# Nanobody variants against a KTSC domain-containing protein

Target, a KTSC domain-containing protein from Bacillus: MAHRCSHPYRIYSRKVEWNVQKVIETEYHLHLYDDRVVAEDREFRLADIYDVSYREQSSFGFLYLHTNHGLYPYKVYISPEDFIRQYRIAAGKAY

Starting nanobody, numbered sequentially along the chain: EVQLVESGGGLVQPGGSLRLSCAASGRTDDLDVMAWFRQAPGQEREFVAGILVYIGYPLYADSVRGRFTNSRDNSKNTLYLQMNSLRAEDTAVYYCAASLNFDFDRYRRPSEYLYWGQGTLVTVSS

The predicted pose of the binder on its target:
Amino acid sequence: MAHRCSHPYRIYSRKVEWNVQKVIETEYHLHLYDDRVVAEDREFRLADIYDVSYREQSSFGFLYLHTNHGLYPYKVYISPEDFIRQYRIAAGKAY
Amino acid sequence: EVQLVESGGGLVQPGGSLRLSCAASGRTDDLDVMAWFRQAPGQEREFVAGILVYIGYPLYADSVRGRFTNSRDNSKNTLYLQMNSLRAEDTAVYYCAASLNFDFDRYRRPSEYLYWGQGTLVTVSS
């Protein structure tokens, strides 16, 4: 099944190389489908998301999935304006 | 990198109060979450309280809800933990932790946190 759109986000983790721990950055994508949003390690049914919002900072921002289970922030470095618009179309919500 | 320094631990009687501080320094602009963990002797580190840095969204373990209040001074990059109605089971080393990510399903896991302080001892004893 083809997704409607995607948006990159980044996750930071520790990696041990040569007995030295360092923080590494990995890019993943949120994939929006007609009925769900799929992250690297989980899915959100659109029925369980009541809003998607964006808070911009100076060099990055947070895309928030507001769900009936909790609040899921995703750190983004490109404006997710198109992703939010497509989410609202798929969810049958007003702009 | 980020450095975290805790302070405010001490000896207090049951029913008493303490206020812990965690000062963050270094590259703090990217922090997503700051939290408190605690570890009693022979036990694993346990999540106590946390806060999403940019929106002030608070998180509490069930065992401390209503007794502990966290807050953050954005201008000082300092996380506070006001601990009231202290009990003997609150005795532990309290650690400040921080991360560049937040995961609502996993935030109680110590492995989700990238930066840790050295700890401050809280002893609740009569």

The structures and binding effects described here, however plausible, are computed rather than measured.

## The three CDR loops

With Tyr54→Gly in CDR2 and Asn101→Phe in CDR3, the binder is predicted to bind far worse than the starting design, which remains the baseline. Tyr54 normally lies against target Gln57, Phe60 and Phe62, while Asn101 contacts target Ile11 and Tyr12 and hydrogen-bonds to the latter's backbone. The variant cannot be placed reliably on the target, so either the missing ring or the missing amide could be responsible.

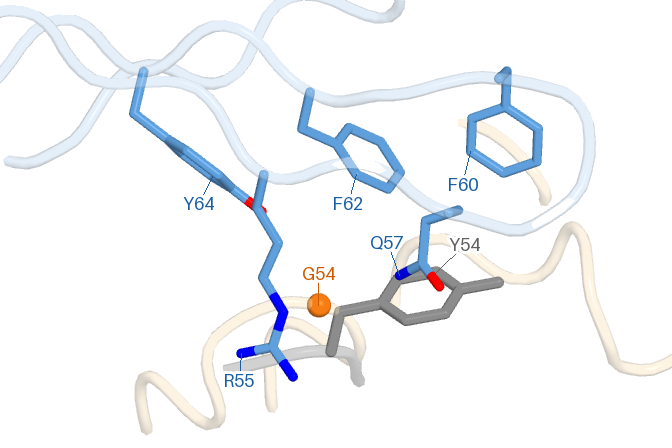
Binder Tyr54→Gly near target Arg55, Gln57, Phe60 and Phe62, with the old residue in gray, the new in orange and target residues in blue. Each close-up shows one of several predicted models, with close polar atoms joined by dashes; the discussion ignores those that don't recur across predictions.

Asp32→Phe in CDR1 and Phe104→Ile in CDR3 give a far poorer predicted binder than the baseline. Asp32 originally touches target Phe62, and Phe104 rests on target His69, Gly70 and Tyr72. A ring at 32 might crowd the interface, or branched isoleucine might fit badly at 104, but no dependable complex emerges to distinguish these possibilities.

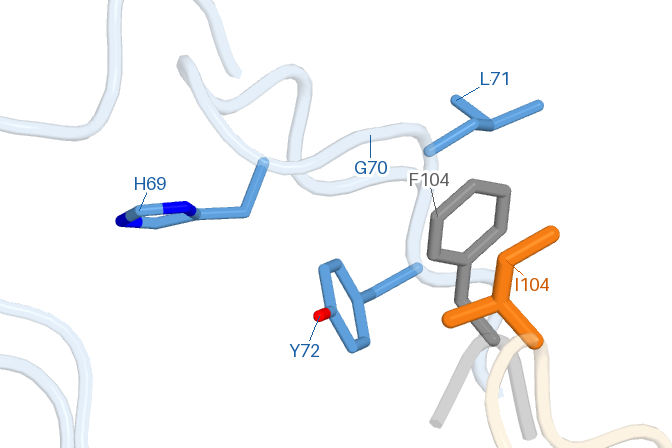
Binder Phe104→Ile beside target His69, Gly70, Leu71 and Tyr72.

Asn101→Phe with Asp103→Ser, both within CDR3, strongly disfavors modelled binding. Phenylalanine cannot supply asparagine's hydrogen bond to the target backbone, and neutral serine cannot reproduce the salt bridge from Asp103 to target Arg42. Any relief from removing a negative charge near target Asp41 seems insufficient, although the variant's binding geometry is uncertain.

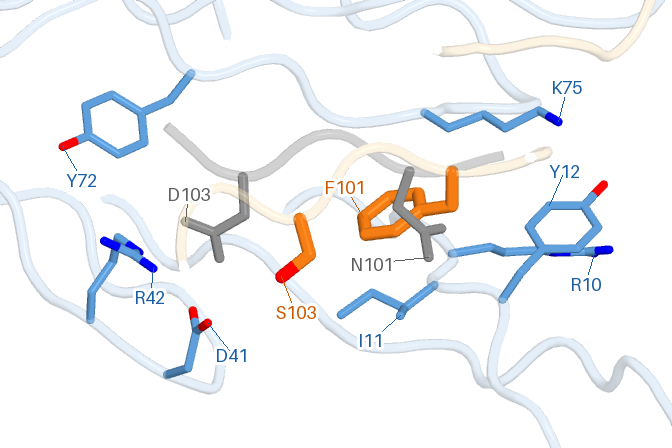
Binder Asn101→Phe and Asp103→Ser with target Ile11, Tyr12, Asp41 and Arg42.

Asp32→Leu and Tyr54→His are expected to leave the binder about as potent as the baseline. Leu32 keeps the contact with target Phe62 and adds Pro73, whereas His54 loses target Phe60 and a backbone hydrogen bond with Arg55. Nearby, binder Asp30 gains a hydrogen bond to target Tyr12 and a salt bridge to Lys75, while backbone hydrogen bonds with that lysine disappear. Gains and losses may cancel, and the pair is not kept.

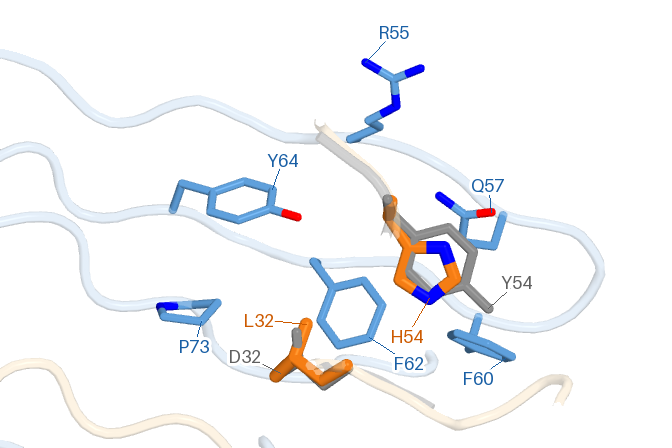
Binder Asp32→Leu and Tyr54→His among target Gln57, Phe60, Phe62 and Pro73.

With Ile55→Val in CDR2 and Asn101→Phe in place, computed binding is far worse. Valine shortens a side chain that leans on target Arg55 and Tyr64, and phenylalanine again puts a bulky ring where a small amide meets the target backbone. There is no reliable structure to inspect, but the recurrence of Phe101 in poor variants casts suspicion on it.

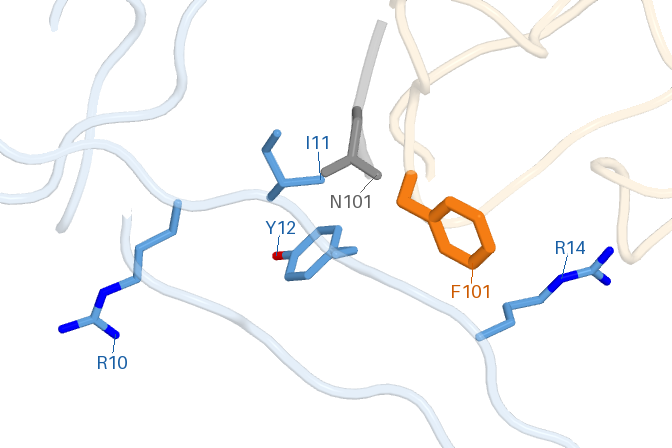
Binder Asn101→Phe beside target Arg10, Ile11, Tyr12 and Arg14.

## Around target Phe60 and Tyr12

Asp30→Glu in CDR1 yields a better predicted binder than the baseline. The backbone hydrogen bond with target Lys75 persists, and the side chain now also reaches target Phe60. Glutamate carries the same charge with an extra methylene, so added reach is the likely explanation. This variant becomes the baseline.

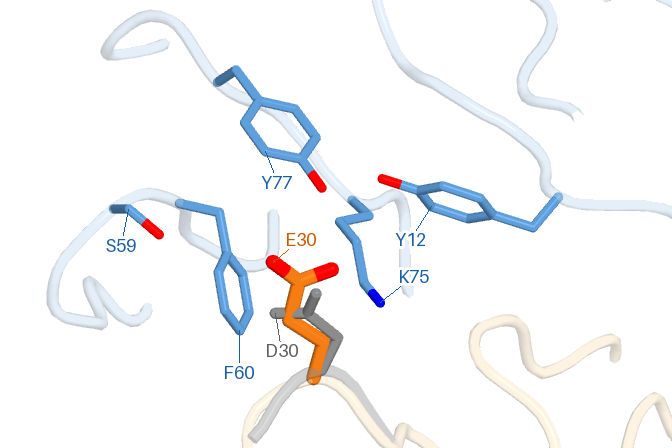
Binder Asp30→Glu with target Tyr12, Phe60 and Lys75.

Within CDR3, Asn101→His plus Leu114→Asn is computed to weigh heavily against binding. In the baseline, Leu114 touches target Ser13 and makes a backbone hydrogen bond with Arg14, along the strand that binder Asn101 also engages. Histidine can form hydrogen bonds, but perhaps not with asparagine's geometry, and Asn114 gives up hydrophobic surface. Neither explanation can be checked, as the complex is poorly defined.

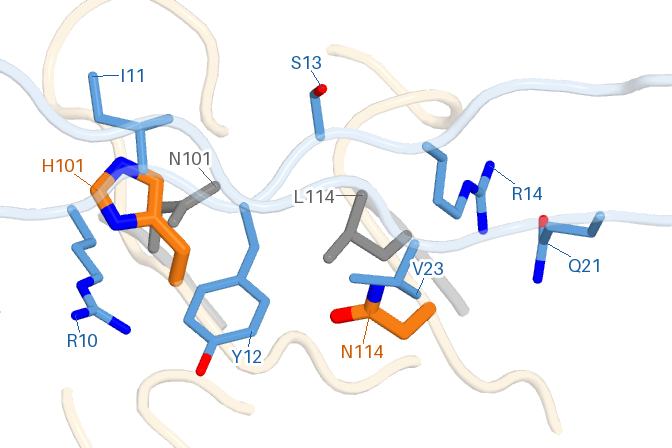
Binder Asn101→His and Leu114→Asn along target Ile11, Tyr12, Ser13 and Arg14.

Asn101→Tyr with Leu114→Gly is predicted to render the binder far less potent. The same contacts, along target Ile11 to Arg14, are at stake. Tyrosine may be too large for the asparagine's site, while glycine removes the leucine side chain and may loosen the backbone. Again the binder finds no convincing placement.

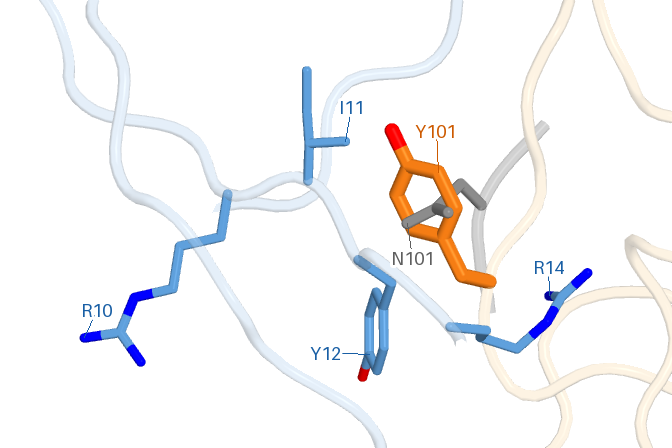
Binder Asn101→Tyr near target Arg10, Ile11, Tyr12 and Arg14.

Carrying Tyr54→Phe and Asn101→Ala, the binder is expected to bind far worse than the baseline. Phenylalanine preserves the ring that faces target Phe60 and Phe62, but alanine lacks the amide that bonds to target Tyr12. The structure is unreliable, yet with small and large substitutes at 101 both appearing in poor variants, the lost hydrogen bond is a more consistent explanation than crowding alone.

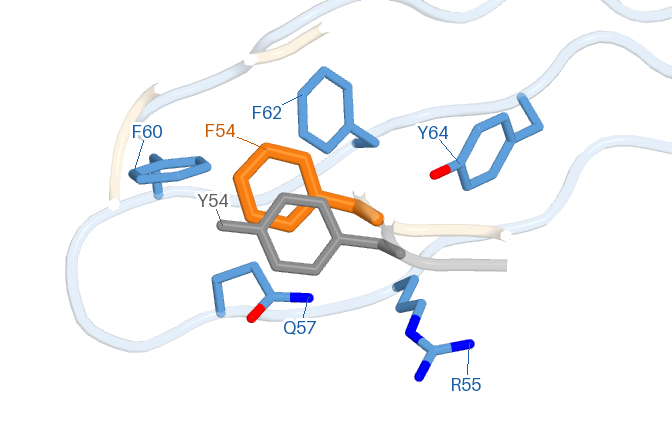
Binder Tyr54→Phe facing target Gln57, Phe60 and Phe62.

Asp32→Leu together with Tyr54→Phe makes a better modelled binder, and both are carried forward. Leu32 spans target Phe62 and Pro73, nonpolar neighbors that should suit it better than aspartate. Phe54 gives up the backbone hydrogen bond with target Arg55 but holds Gln57, Phe62 and, unlike the earlier histidine, Phe60. Backbone hydrogen bonds from binder Glu30 and Leu100 to target Lys75 vanish, while Glu30 gains a salt bridge to that lysine and a hydrogen bond to target Tyr12. The tolerance of Phe54 here points to Ala101 as the previous variant's likely problem.

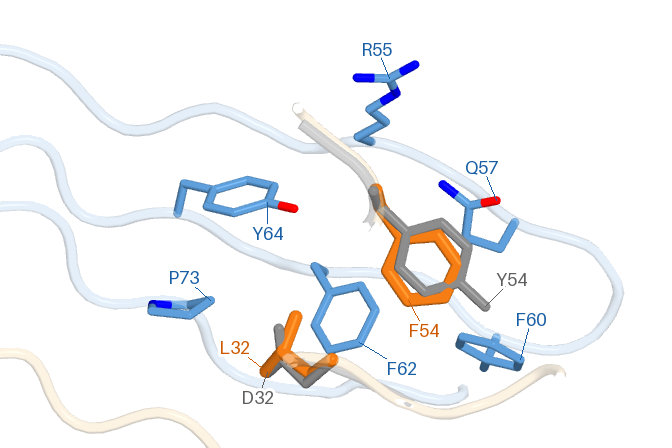
Binder Asp32→Leu and Tyr54→Phe with target Gln57, Phe60, Phe62 and Pro73.

## Around target Val23, Tyr64 and Leu71

Leu100→Phe and Tyr113→Trp within CDR3 favor predicted binding, and both enter the baseline. Leu100 touches only target Tyr12, whereas the larger Phe100 also reaches Val23. Binder Leu114 and Tyr115 regain contact with target Tyr12 and Val23, respectively, although Glu30 loses its hydrogen bond. Fuller coverage of this hydrophobic patch may explain the gain. Neither residue at 113 contacts the target consistently, but an indirect contribution remains possible.

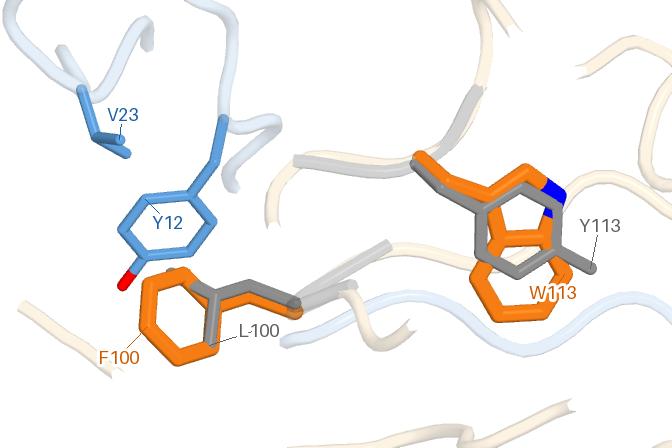
Binder Leu100→Phe and Tyr113→Trp with target Tyr12 and Val23.

Ile55→Val and the reversion Phe100→Leu leave the binder far less potent in the prediction. Leu100 keeps target Tyr12 but loses Val23, consistent with a useful role for the ring. Val55 still meets target Arg55 and Tyr64, so any cost of shortening it is not apparent from its contacts.

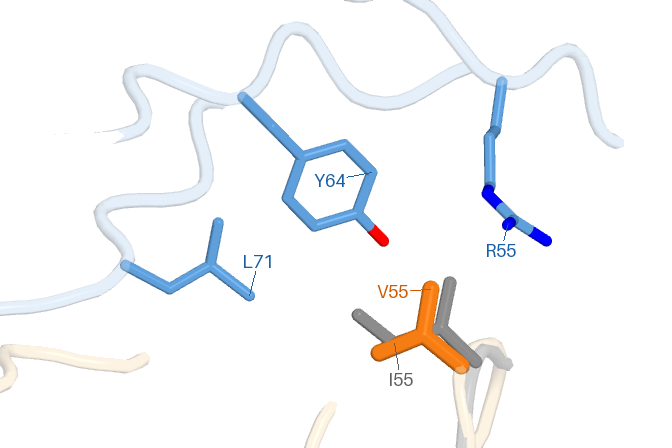
Binder Ile55→Val near target Arg55, Tyr64 and Leu71.

With Tyr115→Phe in CDR3, the binder is computed to bind about as well as the baseline. Either ring rests against target Val23, suggesting that the hydroxyl adds little at this nonpolar contact. The baseline keeps Tyr115.

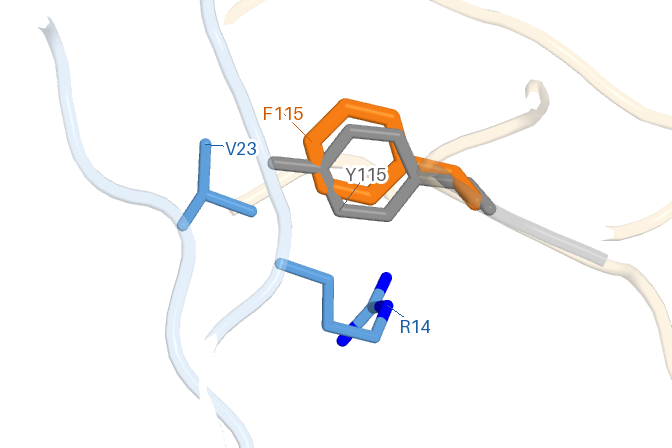
Binder Tyr115→Phe beside target Arg14 and Val23.

Leu52→Pro in CDR2 produces a poorer predicted binder. Leu52 only grazes target Leu71, and proline makes no lasting contact, but the neighbors rearrange. Binder Ile55 shifts from target Arg55 to Leu71, Phe54 picks up Arg55, and binder Tyr57 and Phe100 lose target Leu71 and Val23, respectively. Proline's constrained backbone may reshape the loop and alter how the whole binder sits.

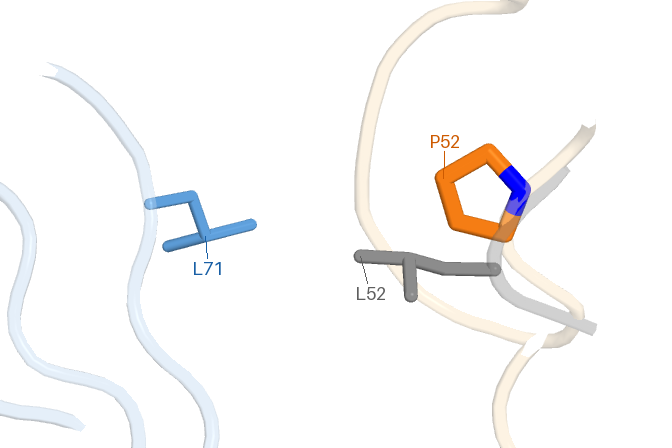
Binder Leu52→Pro near target Leu71.

Glu30→Gly in CDR1 combined with Ile55→Asn in CDR2 strongly disfavors computed binding. Glycine removes the side chain that touches target Phe60 and pairs with Lys75, and asparagine puts a polar group where isoleucine meets target Arg55 and Tyr64. Either could be costly, and no trustworthy complex is available to separate them.

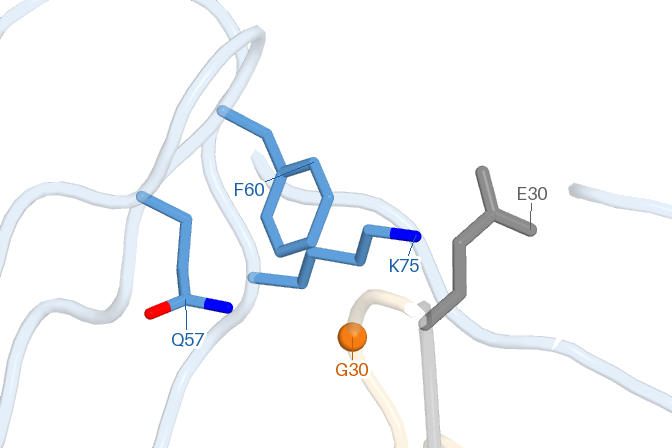
Binder Glu30→Gly with target Gln57, Phe60 and Lys75.

## Around target Tyr72 and Arg42

Phe104→Asn in CDR3 is expected to leave the binder about equally potent. Asparagine stays against target Gly70 and Tyr72 and exchanges the ring's contact with His69 for a hydrogen bond to that residue's backbone. The polar interaction may compensate for the smaller surface. Phe104 stays in the baseline.

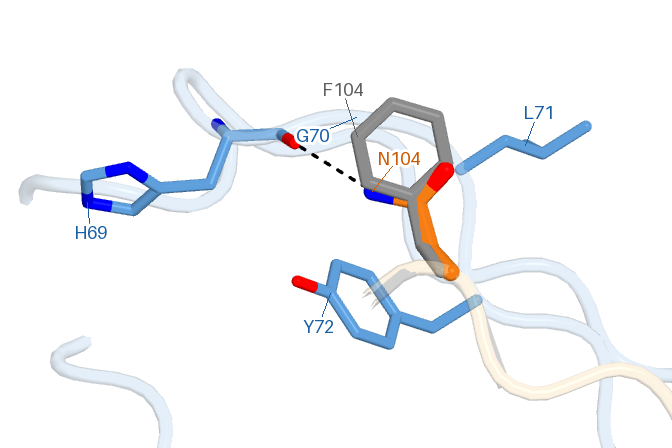
Binder Phe104→Asn against target His69, Gly70 and Tyr72.

With Arg106→Asn in CDR3, modelled binding is about the same, and the replacement is not kept. Arg106 forms a salt bridge with target Asp41 but also lies near positively charged target Arg42. Asparagine merely brushes Arg42, so an attraction and a repulsion disappear together and may offset each other.

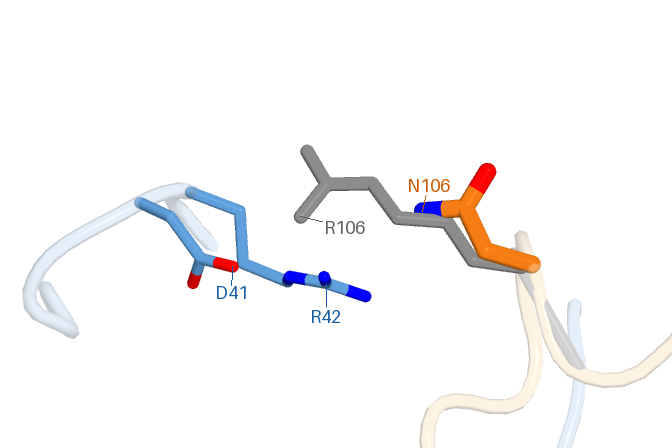
Binder Arg106→Asn beside target Asp41 and Arg42.

Phe54→Ser and Phe104→Leu result in a far poorer predicted binder. Ser54 gains a backbone hydrogen bond with target Arg55 and a hydrogen bond to Tyr64, but abandons Gln57, Phe60 and Phe62. Leu104 loses target His69 without the bond that asparagine offers, and binder Ile55 and Phe100 lose target Arg55 and Val23, respectively. The new hydrogen bonds apparently cannot repay so much lost packing.

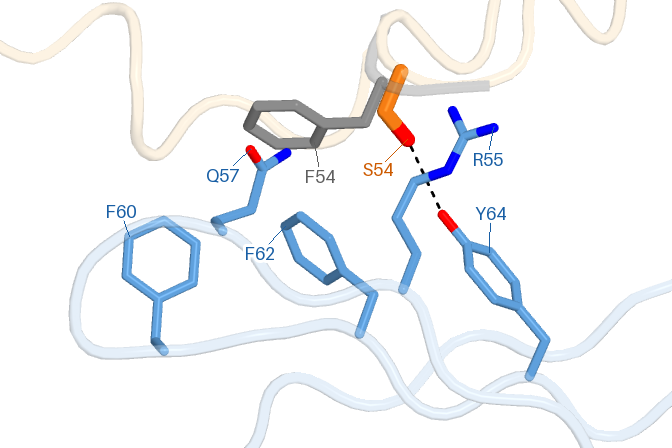
Binder Phe54→Ser among target Arg55, Gln57, Phe60, Phe62 and Tyr64.

Ile55→Val with Phe104→Tyr is predicted to render the binder less potent than the baseline. Val55 still touches target Arg55 and Tyr64, and Tyr104 still covers target His69, Gly70 and Tyr72, so the contacts do not explain the decline. Every variant containing Val55 fares worse, though that replacement is never tried alone.

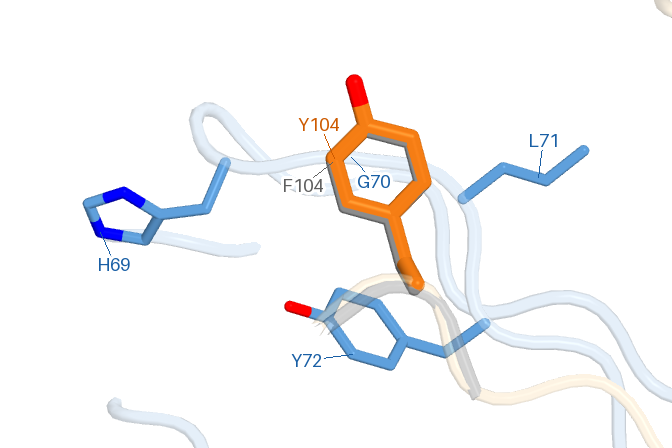
Binder Phe104→Tyr next to target His69, Gly70 and Tyr72.

## The whole interface

The best design combines Asp30→Glu, Asp32→Leu, Tyr54→Phe, Leu100→Phe and Tyr113→Trp. Its interface is modelled with confidence, and it is predicted to bind far better than the starting nanobody.

Final sequence: EVQLVESGGGLVQPGGSLRLSCAASGRTDELLVMAWFRQAPGQEREFVAGILVFIGYPLYADSVRGRFTNSRDNSKNTLYLQMNSLRAEDTAVYYCAASFNFDFDRYRRPSEWLYWGQGTLVTVSS

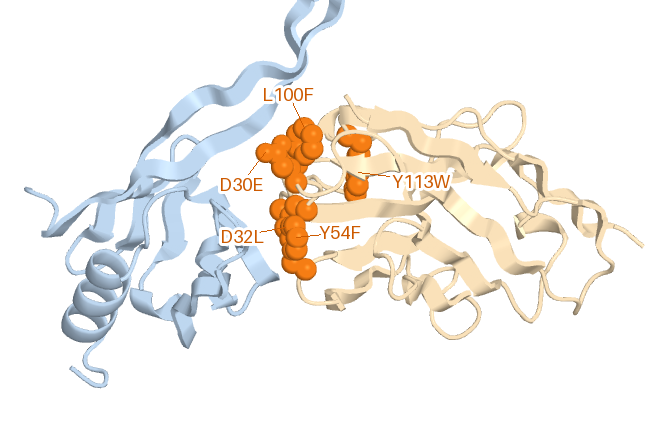
The final complex, with the target in pale blue, the binder in pale orange and side chains that differ from the start as orange spheres.

The predictions favor nonpolar coverage of two target patches. Around target Phe60, Phe62 and Pro73, they prefer binder Leu32 paired with Phe54, alongside a Glu30 long enough to touch Phe60 while pairing with target Lys75. At target Tyr12 and Val23, they favor binder Phe100, introduced with Trp113 and supported by Leu114 and either tyrosine or phenylalanine at 115.

They also favor keeping binder Asn101, whose small amide bonds to the backbone of target Tyr12, and Ile55 against target Arg55 and Tyr64, although both inferences rest on paired replacements. Binder Asp103 and Asp105 pair with target Arg42, and binder Tyr57 and Phe102 meet target Leu71 and Pro73, but their individual importance is untested. Positions 104 and 106 each accept asparagine with little predicted change.

The changes to avoid, on these predictions, are proline at binder position 52, replacing Asn101, shortening Ile55 or making it polar, and trading the side chains at 30, 54 or 114 for glycine or small polar residues.